# Nanobody interface with the 2-O-methyltransferase NoeI

Target, NoeI from *Ferrimicrobium acidiphilum*: MLLGLGRGKSFPLSLGEARINIQSVSDLGTLQSCIIDINEELMIPPLLGHTPFLVDVGANIGQWTASVKLFLPDAQVLAVEPDPRSFDRLKSNVSNLSGVECINCAAGSEPGYAPLYRQPLSTMSTLQPSSGDALDDVLEVLIQPLDDLLQEADNIDLLKIDVEGSELDVLRGCKRSLEHSALLLVEISLARGSTNGINFLAELKQLQPKARIIKFGRPLGHRSQPLCQDVLLALN

Starting nanobody (VHH): QVQLQESGGGLVQPGGSLRLSCAASGSTFSKMILGWYRQPPGKQREWVATITSTGKTNYADSVKGRFAISRDNAKNTVYLQMNDLKPEDTAVYYCNAFNRYGESWGQGTQVTVSS

This is the structural model for those sequences.
């Protein structure tokens, strides 16, 4: 089964009521990491009520959304994913889950339409390409501020941002929604020479002066040269 | 689904102006993100302008300063004011409406800029 992954073979995997179509070892590894991070490393379910409203920005093929629904089956989730190929898989993978809505756009600071730079790994896409990266193709995607996608009355119990380098733009487009958010989960860059993580946290602190870090996820990459890390923050 | 109908296209000389209108059906218009796209002859459809439900606007670089998008929620209508038109602006112009429930397209209206 695993030997066929990445060679055009795929298999379905049941996760509660979700049916995730696994097409690569990376898909399976990401799903496992989501389950462990949600339940063990960050311990997210005890921080939330029975029927929380969650926003999954950068939902990819739905591994995080399906994993959180495993532990919180009555959660309402808005999943946002710009890449049409990942979006089609997202919709299919979460189609059996109640309370999940999916939006095919990128979240950003301004409305627009911009190139999305896709990498050879099928689940990694970015609006912020690195010099020297191998790219599979480039396609145009719709960009919308989260504040224009969400209702003014929506209280967000957890906002998750994992958009491969565009986190600051997402933040700038959700200032109103952030005022109504209890928790923020963001993946920050730890890469040598990058200031993206510290810049995000600095701007977040200006917008939400009472914001405080309550947990760190596992650093990813080499232990002496980590590349990124999830940060869970309380915003009130 | 929302139904969209464009109007206001036509033949205009370089340097001229046109205003496109797009009428929408449905009570959710005020919550929709509205846009204009165009398809030049023999080319792919390309984005022109967007106006969000809160009134924020943005434009493709090729039309900035010449085109203005606006909306009238009372009339369920989005507009594209096109000034200083150039032959490169010749295209079929499409109205688009988007929200978290879906996306709708109009049938298009032809704009031709020619002497």
């Amino acid at each position: 089964m695993l030997l066929g992954l990445g060679r055009g073979k795929s298999f379905p995997l049941s996760l509660g009521e979700a049916r995730i179509n696994i097409q690569s070892v990376s898909d399976l590894g990401t799903l496992q990491s989501c389950i462990i991070d949600i339940n063990e490393e960050l311990m997210i379910p005890p921080l939330l009520g029975h029927t929380p409203f969650l926003v999954d920005v950068g939902a990819n093929i739905g591994q995080w959304t399906a994993s959180v629904k495993l532990f919180l089956p009555d959660a309402q989730v808005l999943a946002v994913e710009p890449d049409p190929r990942s979006f089609d898989r997202l919709k299919s993978n979460v189609s059996n889950l109640s309370g999940v809505e999916c939006i095919n756009c990128a979240a950003g600071s301004e409305p627009g339409y911009a190139p999305l730079y896709r990498q050879p790994l099928s689940t990694m896409s970015t609006l912020q390409p690195s010099s020297g990266d191998a790219l599979d193709d480039v396609l145009e995607v719709l960009i919308q501020p989260l504040d224009d996608l969400l209702q003014e009355a929506d209280n967000i119990d957890l906002l998750k941002i994992d958009v491969e380098g565009s986190e600051l733009d997402v933040l700038r487009g959700c200032k109103r929604s952030l005022e109504h958010s209890a928790l923020l989960l963001v993946e920050i860059s730890l890469a040598r020479g990058s200031t993206n993580g510290i810049n995000f946290l600095a701007e977040l602190k200006q917008l939400q002066p009472k914001a405080r870090i309550i947990k760190f996820g596992r650093p990813l990459g080499h232990r002496s040269q980590p590349l990124c890390q999830d940060v869970l923050l309380a915003l009130n | 689904q929302v139904q969209l109908q464009e109007s206001g296209g036509g033949l205009v000389q370089p340097g001229g102006s046109l205003r496109l209108s797009c009428a929408a059906s449905g009570s959710t218009f005020s919550k929709m993100i509205l846009g204009w796209y165009r398809q030049p002859p023999g080319k792919q459809r390309e984005w022109v302008a967007t106006i969000t439900s809160t009134g924020k606007t943005n434009y493709a670089d090729s039309v900035k300063g010449r085109f203005a998008i606006s909306r009238d929620n009372a009339k369920n209508t989005v507009y594209l004011q096109m000034n200083d038109l150039k032959p490169e602006d010749t295209a079929v112009y499409y109205c688009n409406a988007f929200n978290r429930y879906g996306e709708s397209w109009g049938q298009g209206t032809q704009v031709t800029v020619s002497s």

## The site

The target site combines a hydrophobic patch (Ile103, Cys105, Leu142), a stretch from Pro111 to Tyr113, and two acidic residues, Glu101 and Asp148. The starting nanobody covers the patch and Glu101 with CDR3, meets Pro111 and Asp148 with CDR2, and rests its framework against Tyr113.

Numbering is sequential along each chain and follows no antibody scheme. All structures and effects on binding are computed rather than measured, reflecting how a prediction model judges the interface. Each variant is built on and compared with the current lead, initially the starting nanobody.

## CDR2 and the acidic residues

The double mutation S53N in CDR2 and R100Y in CDR3 is predicted to be harmful. In the lead, binder Ser53 grazes target Asp148, while binder Arg100 forms a salt bridge with target Glu101 and lies against Ile103. The variant cannot be placed reliably. Losing the charge pair is a plausible cause, but the two mutations' effects cannot be separated.

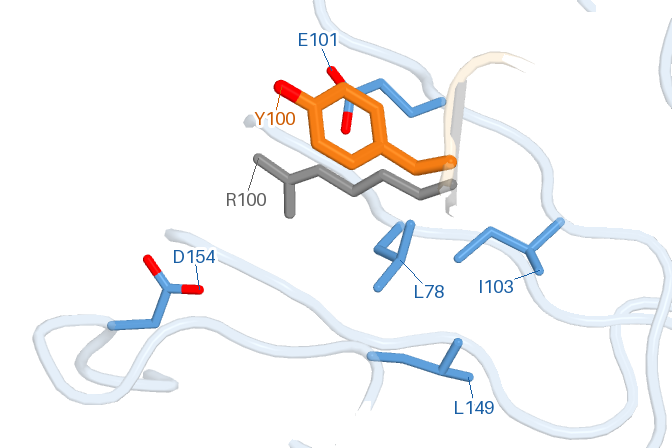
R100Y laid onto the earlier pose near target Glu101 and Ile103, with the old side chain gray, the new one orange and target residues blue. Only one of the repeated predictions is pictured each time, with dashes for its possible hydrogen bonds; the discussion ignores those that don't recur across predictions.

T52E, in CDR2, ranks lower than the lead. Binder Thr52 touches target Pro111 and hydrogen bonds to Asp148, whereas the glutamate variant has no dependable pose. The mutation probably sets a repelling negative charge where a short hydrogen bond donor fits.

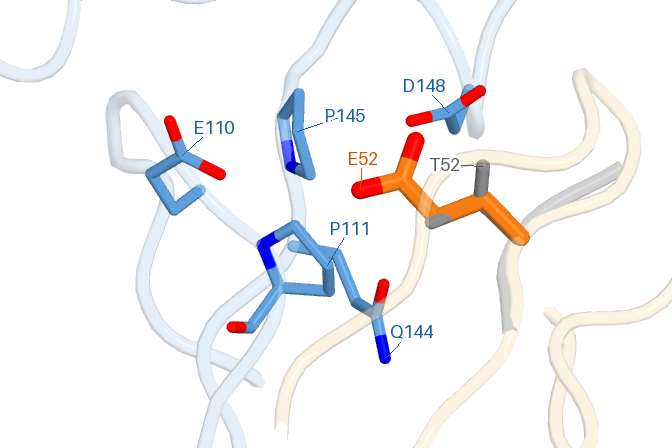
T52E laid onto the earlier pose, near target Pro111 and Asp148.

Next door, S53D is computed to be unfavorable. Serine's faint contact with target Asp148 gives way to an uncertain placement of the whole binder. Repulsion between carboxylates may again contribute, and the starting nanobody remains the lead.

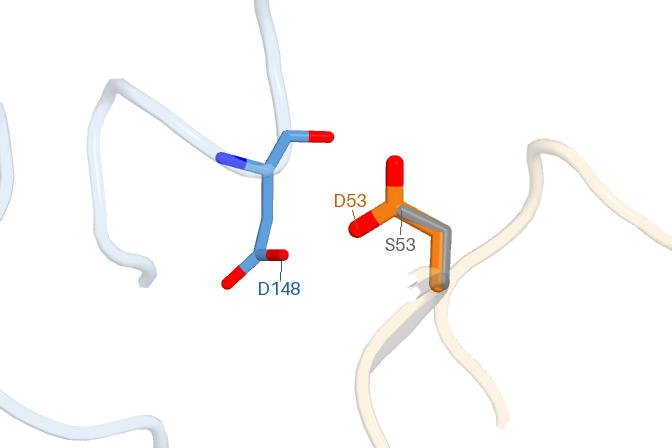
S53D laid onto the earlier pose, beside target Asp148.

## CDR3 and the strand around target Ile103

F98L, in CDR3, is predicted to strengthen binding greatly. Binder Phe98 contacts target Ile103, Cys105 and Leu142, while the smaller leucine sits against Ile103 and Leu149. CDR1 gains contacts, with Lys31 reaching target Gln151 and Ile33 reaching target Asp148 and Leu149. Meanwhile, binder Tyr37 leaves target Tyr113, and binder Arg100 leaves target Ile103. Leucine may let the surrounding loops seat better while keeping the patch covered. This variant becomes the current lead.

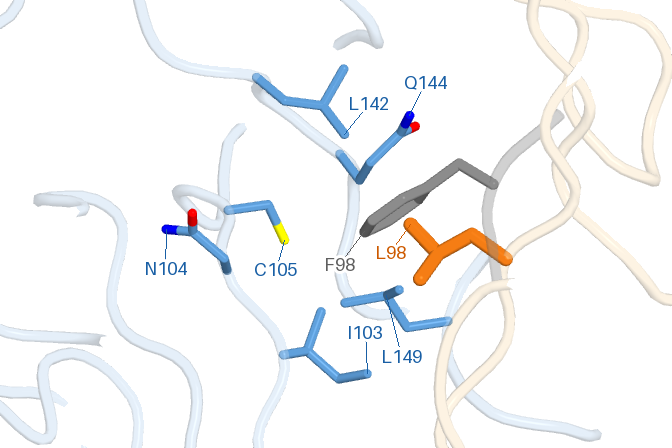
F98L among target Ile103, Cys105, Leu142 and Leu149.

Further along CDR3, Y101F comes out ahead in the prediction and is carried forward. Both rings lie against target Glu101, so the contacts do not explain the gain. The tyrosine hydroxyl appears to be unnecessary here.

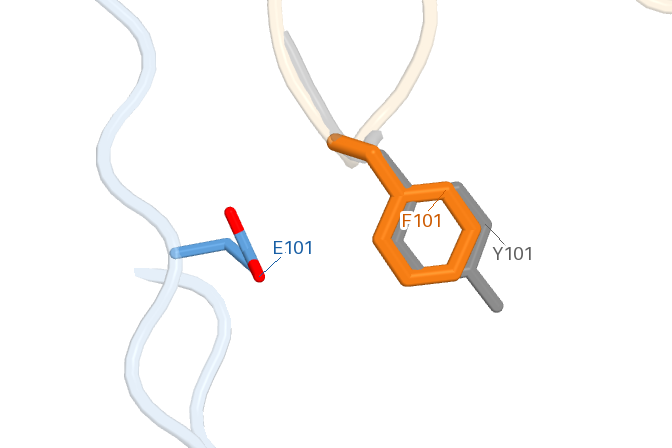
Binder mutation Y101F beside target Glu101.

The CDR3 pair N99S and E103N is computed to be favorable. Binder position 99 stays marginal, brushing target Ile103 and Leu149 before, and Cys102 and Ile103 after. Binder Glu103 has no stable partner, but Asn103 hydrogen bonds to target Asn104 and touches Leu142.

The pose also shifts. In the framework, Tyr37 meets target Tyr113 and Leu142, and Gln44 meets target Glu140, while CDR1 gives up contacts with target Gln144, Asp148 and Gln151. A neutral amide may suit this surface better than a carboxylate, though neither mutation is tested alone. Both enter the lead.

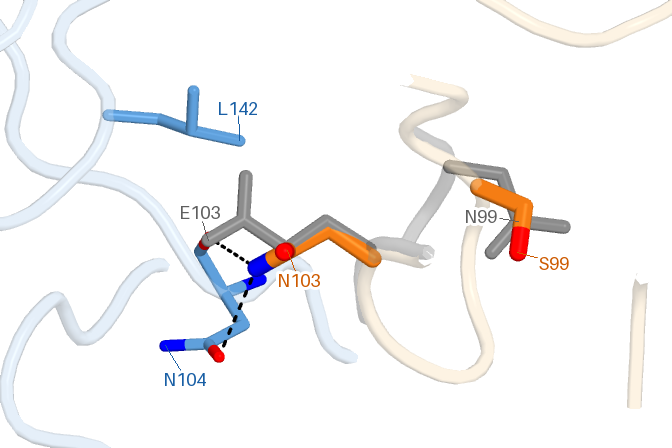
N99S and E103N near target Asn104 and Leu142, with the old binder laid onto the new pose.

## CDR2 and CDR3 across the site

G55D, in CDR2, is predicted to be harmless but brings no gain, so the lead keeps glycine. Neither residue makes lasting contact with the target, which may be why an acid is tolerated here. Elsewhere, binder Ile33 regains target Gln144, binder Thr54 loses target Glu152, and the backbone of binder Phe101 loses a hydrogen bond to target Lys91.

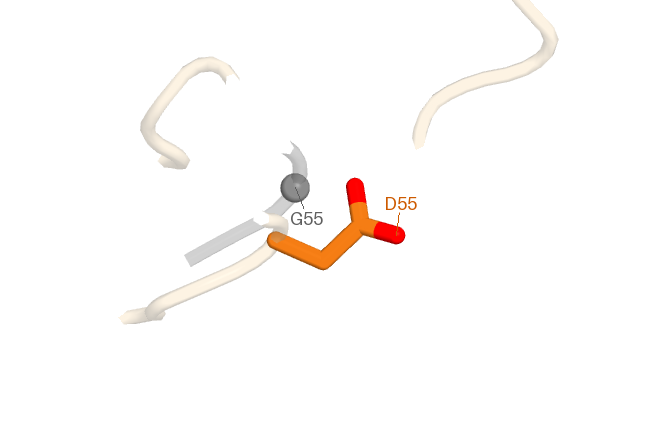
G55D, with no target residue close enough to be drawn.

Combining K56V in CDR2 with S99Y in CDR3 ranks far lower. In the current lead, binder Lys56 forms a salt bridge with target Asp148 and touches Gln151, while binder Ser99 only skims target Cys102 and Ile103. No convincing pose emerges for the variant. Valine cannot keep the salt bridge and tyrosine may crowd the strand, so either or both could be responsible.

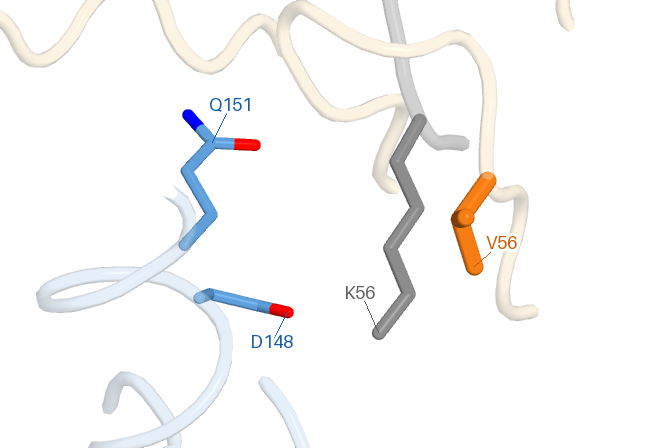
K56V near target Asp148 and Gln151.

N58M in CDR2 together with L98R in CDR3 is predicted to be very harmful. Binder Asn58 touches target Pro111 and hydrogen bonds to Asp148, and binder Leu98 now nestles against target Ile103, Cys105 and Leu142. The variant's placement is unresolved. Methionine gives up a hydrogen bond donor and arginine brings charge to a hydrophobic patch, both plausible costs.

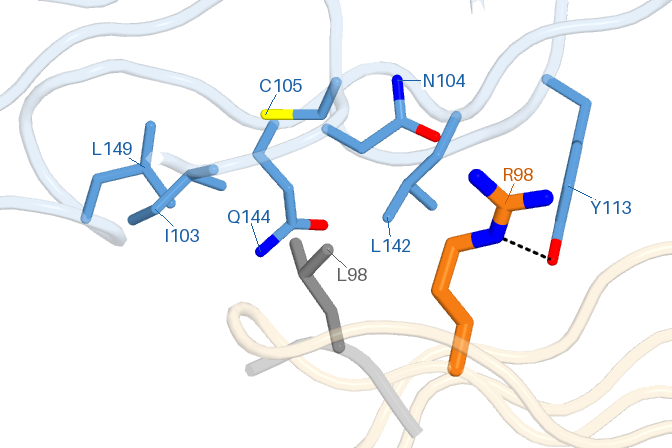
L98R near target Ile103, Cys105 and Leu142.

N58R in CDR2, paired with G102I in CDR3, is predicted to be helpful. Binder Arg58 keeps the contact with target Pro111 and replaces the hydrogen bond to Asp148 with a salt bridge. Binder Gly102 lightly touches target Phe87 and Asn104, whereas Ile102 has no consistent partner.

Nearby, binder Phe101 settles against target Lys91 and Glu101 but loses its backbone hydrogen bond to Lys91. Binder Ile33 gains target Asp148, and binder Asn103 loses target Leu142. The new charge pair is an appealing explanation, but isoleucine could also help by reshaping CDR3. Both mutations are carried forward.

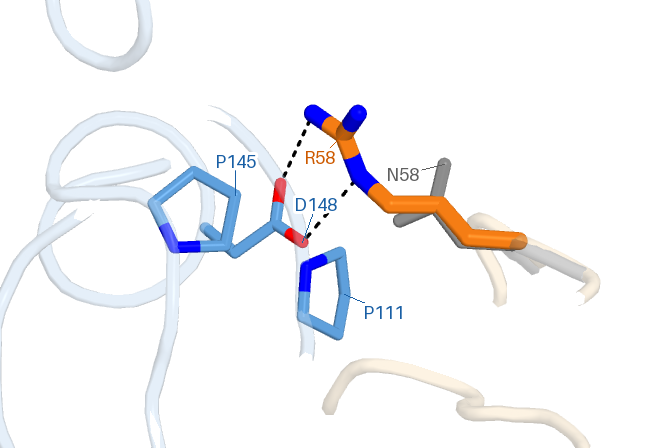
N58R beside target Pro111, Pro145 and Asp148.

## The hydrophobic patch and the Gln151 loop

In CDR3, L98N comes out far behind in the prediction. The lead's Leu98 contacts target Ile103, Cys105, Leu142 and Gln144. Asparagine keeps Leu142 and hydrogen bonds to Gln144, but loses Ile103 and Cys105. Binder Ile33 also gains target Gln144, and binder Ser53 hydrogen bonds to target Gln151. Because asparagine is close to leucine in size, the result suggests that these additions cannot replace nonpolar packing.

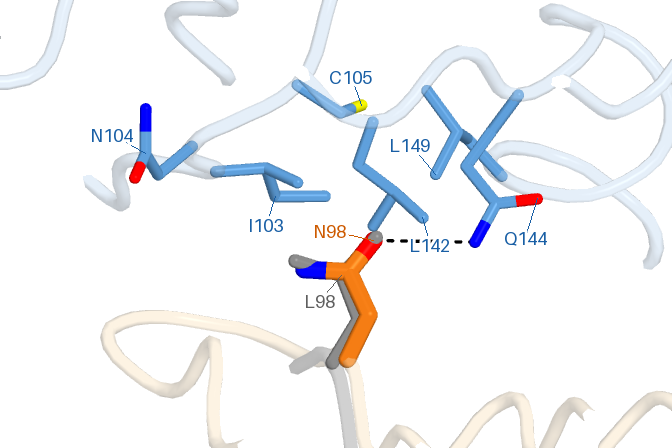
L98N among target Ile103, Cys105, Leu142 and Gln144.

L98R on its own is predicted to weaken binding sharply. The nanobody adopts a different pose, with Arg98 away from the patch. It instead forms a salt bridge with target Asp157 and hydrogen bonds to the backbones of target Thr51 and Asn155, while its own backbone bonds to target Gln76. The patch probably cannot accommodate a long, charged side chain. This mutation could be enough to account for the earlier N58M and L98R result, leaving the effect of N58M unknown.

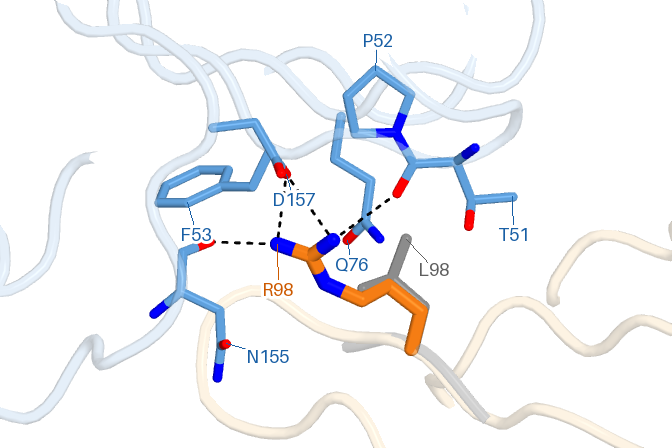
L98R near target Thr51, Gln76, Asn155 and Asp157, with the old binder laid onto the new pose.

T54R, in CDR2, ranks about level with the current lead and is not kept. Binder Thr54 touches and hydrogen bonds to target Gln151. Arginine bonds to that residue's backbone and adds a salt bridge with target Glu152. The cost of ordering and desolvating a flexible side chain may offset the new charge pair.

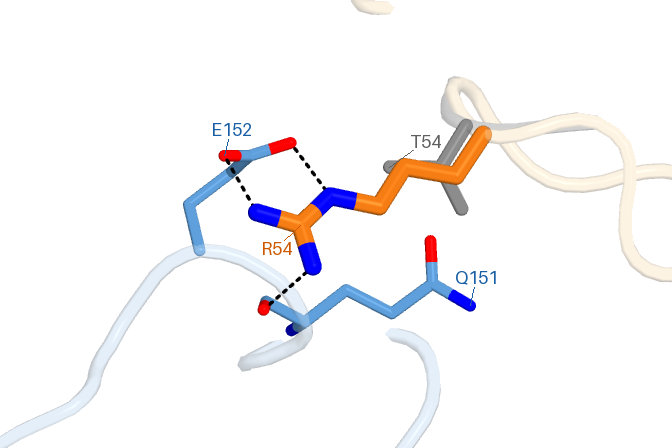
T54R beside target Gln151 and Glu152.

Back in CDR3, L98W is computed to be strongly unfavorable. Leucine fits against target Ile103, Cys105, Leu142 and Gln144, but with tryptophan the binder has no well-defined placement. The large indole is probably too bulky, consistent with leucine's earlier advantage over phenylalanine. The lead keeps Leu98.

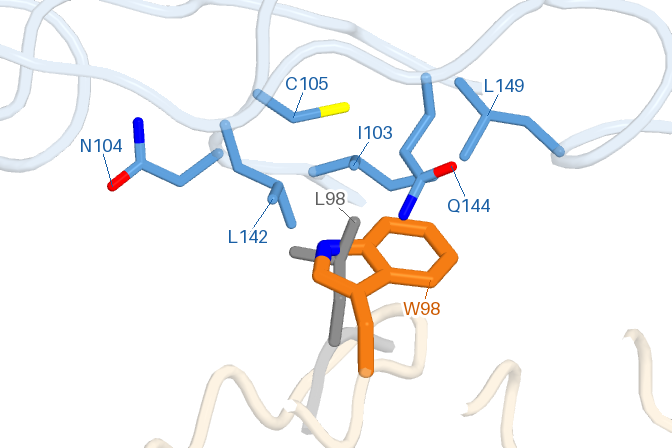
L98W near target Ile103, Cys105, Leu142 and Gln144.

## The whole interface

The best design carries N58R, F98L, N99S, Y101F, G102I and E103N. It ranks far higher than the starting nanobody, and its interface is predicted with confidence.

Final sequence: QVQLQESGGGLVQPGGSLRLSCAASGSTFSKMILGWYRQPPGKQREWVATITSTGKTRYADSVKGRFAISRDNAKNTVYLQMNDLKPEDTAVYYCNALSRFINSWGQGTQVTVSS

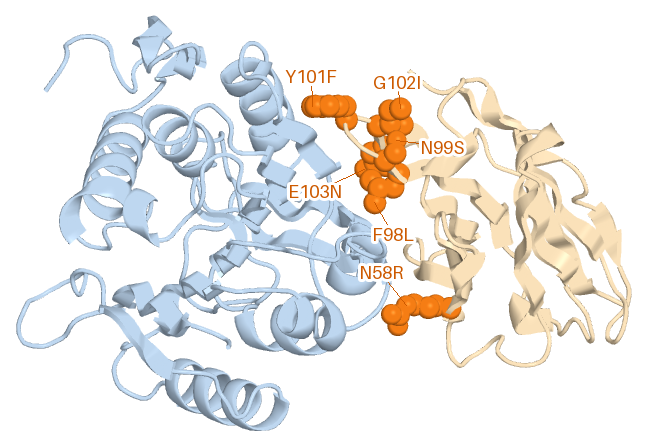
The final complex, with the target pale blue, the binder pale orange and side chains that differ from the start as orange spheres.

The predictions most clearly favor a medium-sized aliphatic side chain at binder position 98, over target Ile103, Cys105 and Leu142. Leucine far outranks the aromatic, polar and charged alternatives tried. Elsewhere in CDR3, the favored design pairs Arg100 with target Glu101 and has Phe101 against target Lys91 and Glu101, with a backbone hydrogen bond to target Cys102. Binder Asn103 offers a neutral amide to target Asn104, though it, Ser99, Ile102 and Arg58 are supported only as members of pairs.

In CDR2, the predictions favor positive side chains at 56 and 58 facing target Asp148, and short hydrogen bonding residues at 52 and 54 facing target Gln151, although arginine does about as well at 54. Framework Tyr37, Trp47 and Trp105, never varied here, supply aromatic contacts across target Pro111, Tyr113 and Leu142.

The changes to avoid, according to the predictions, are acids at binder positions 52 and 53 and extra bulk or polarity at 98. Removing binder Lys56 or Arg100, or enlarging position 99, also looks risky, although that evidence comes only from double mutations.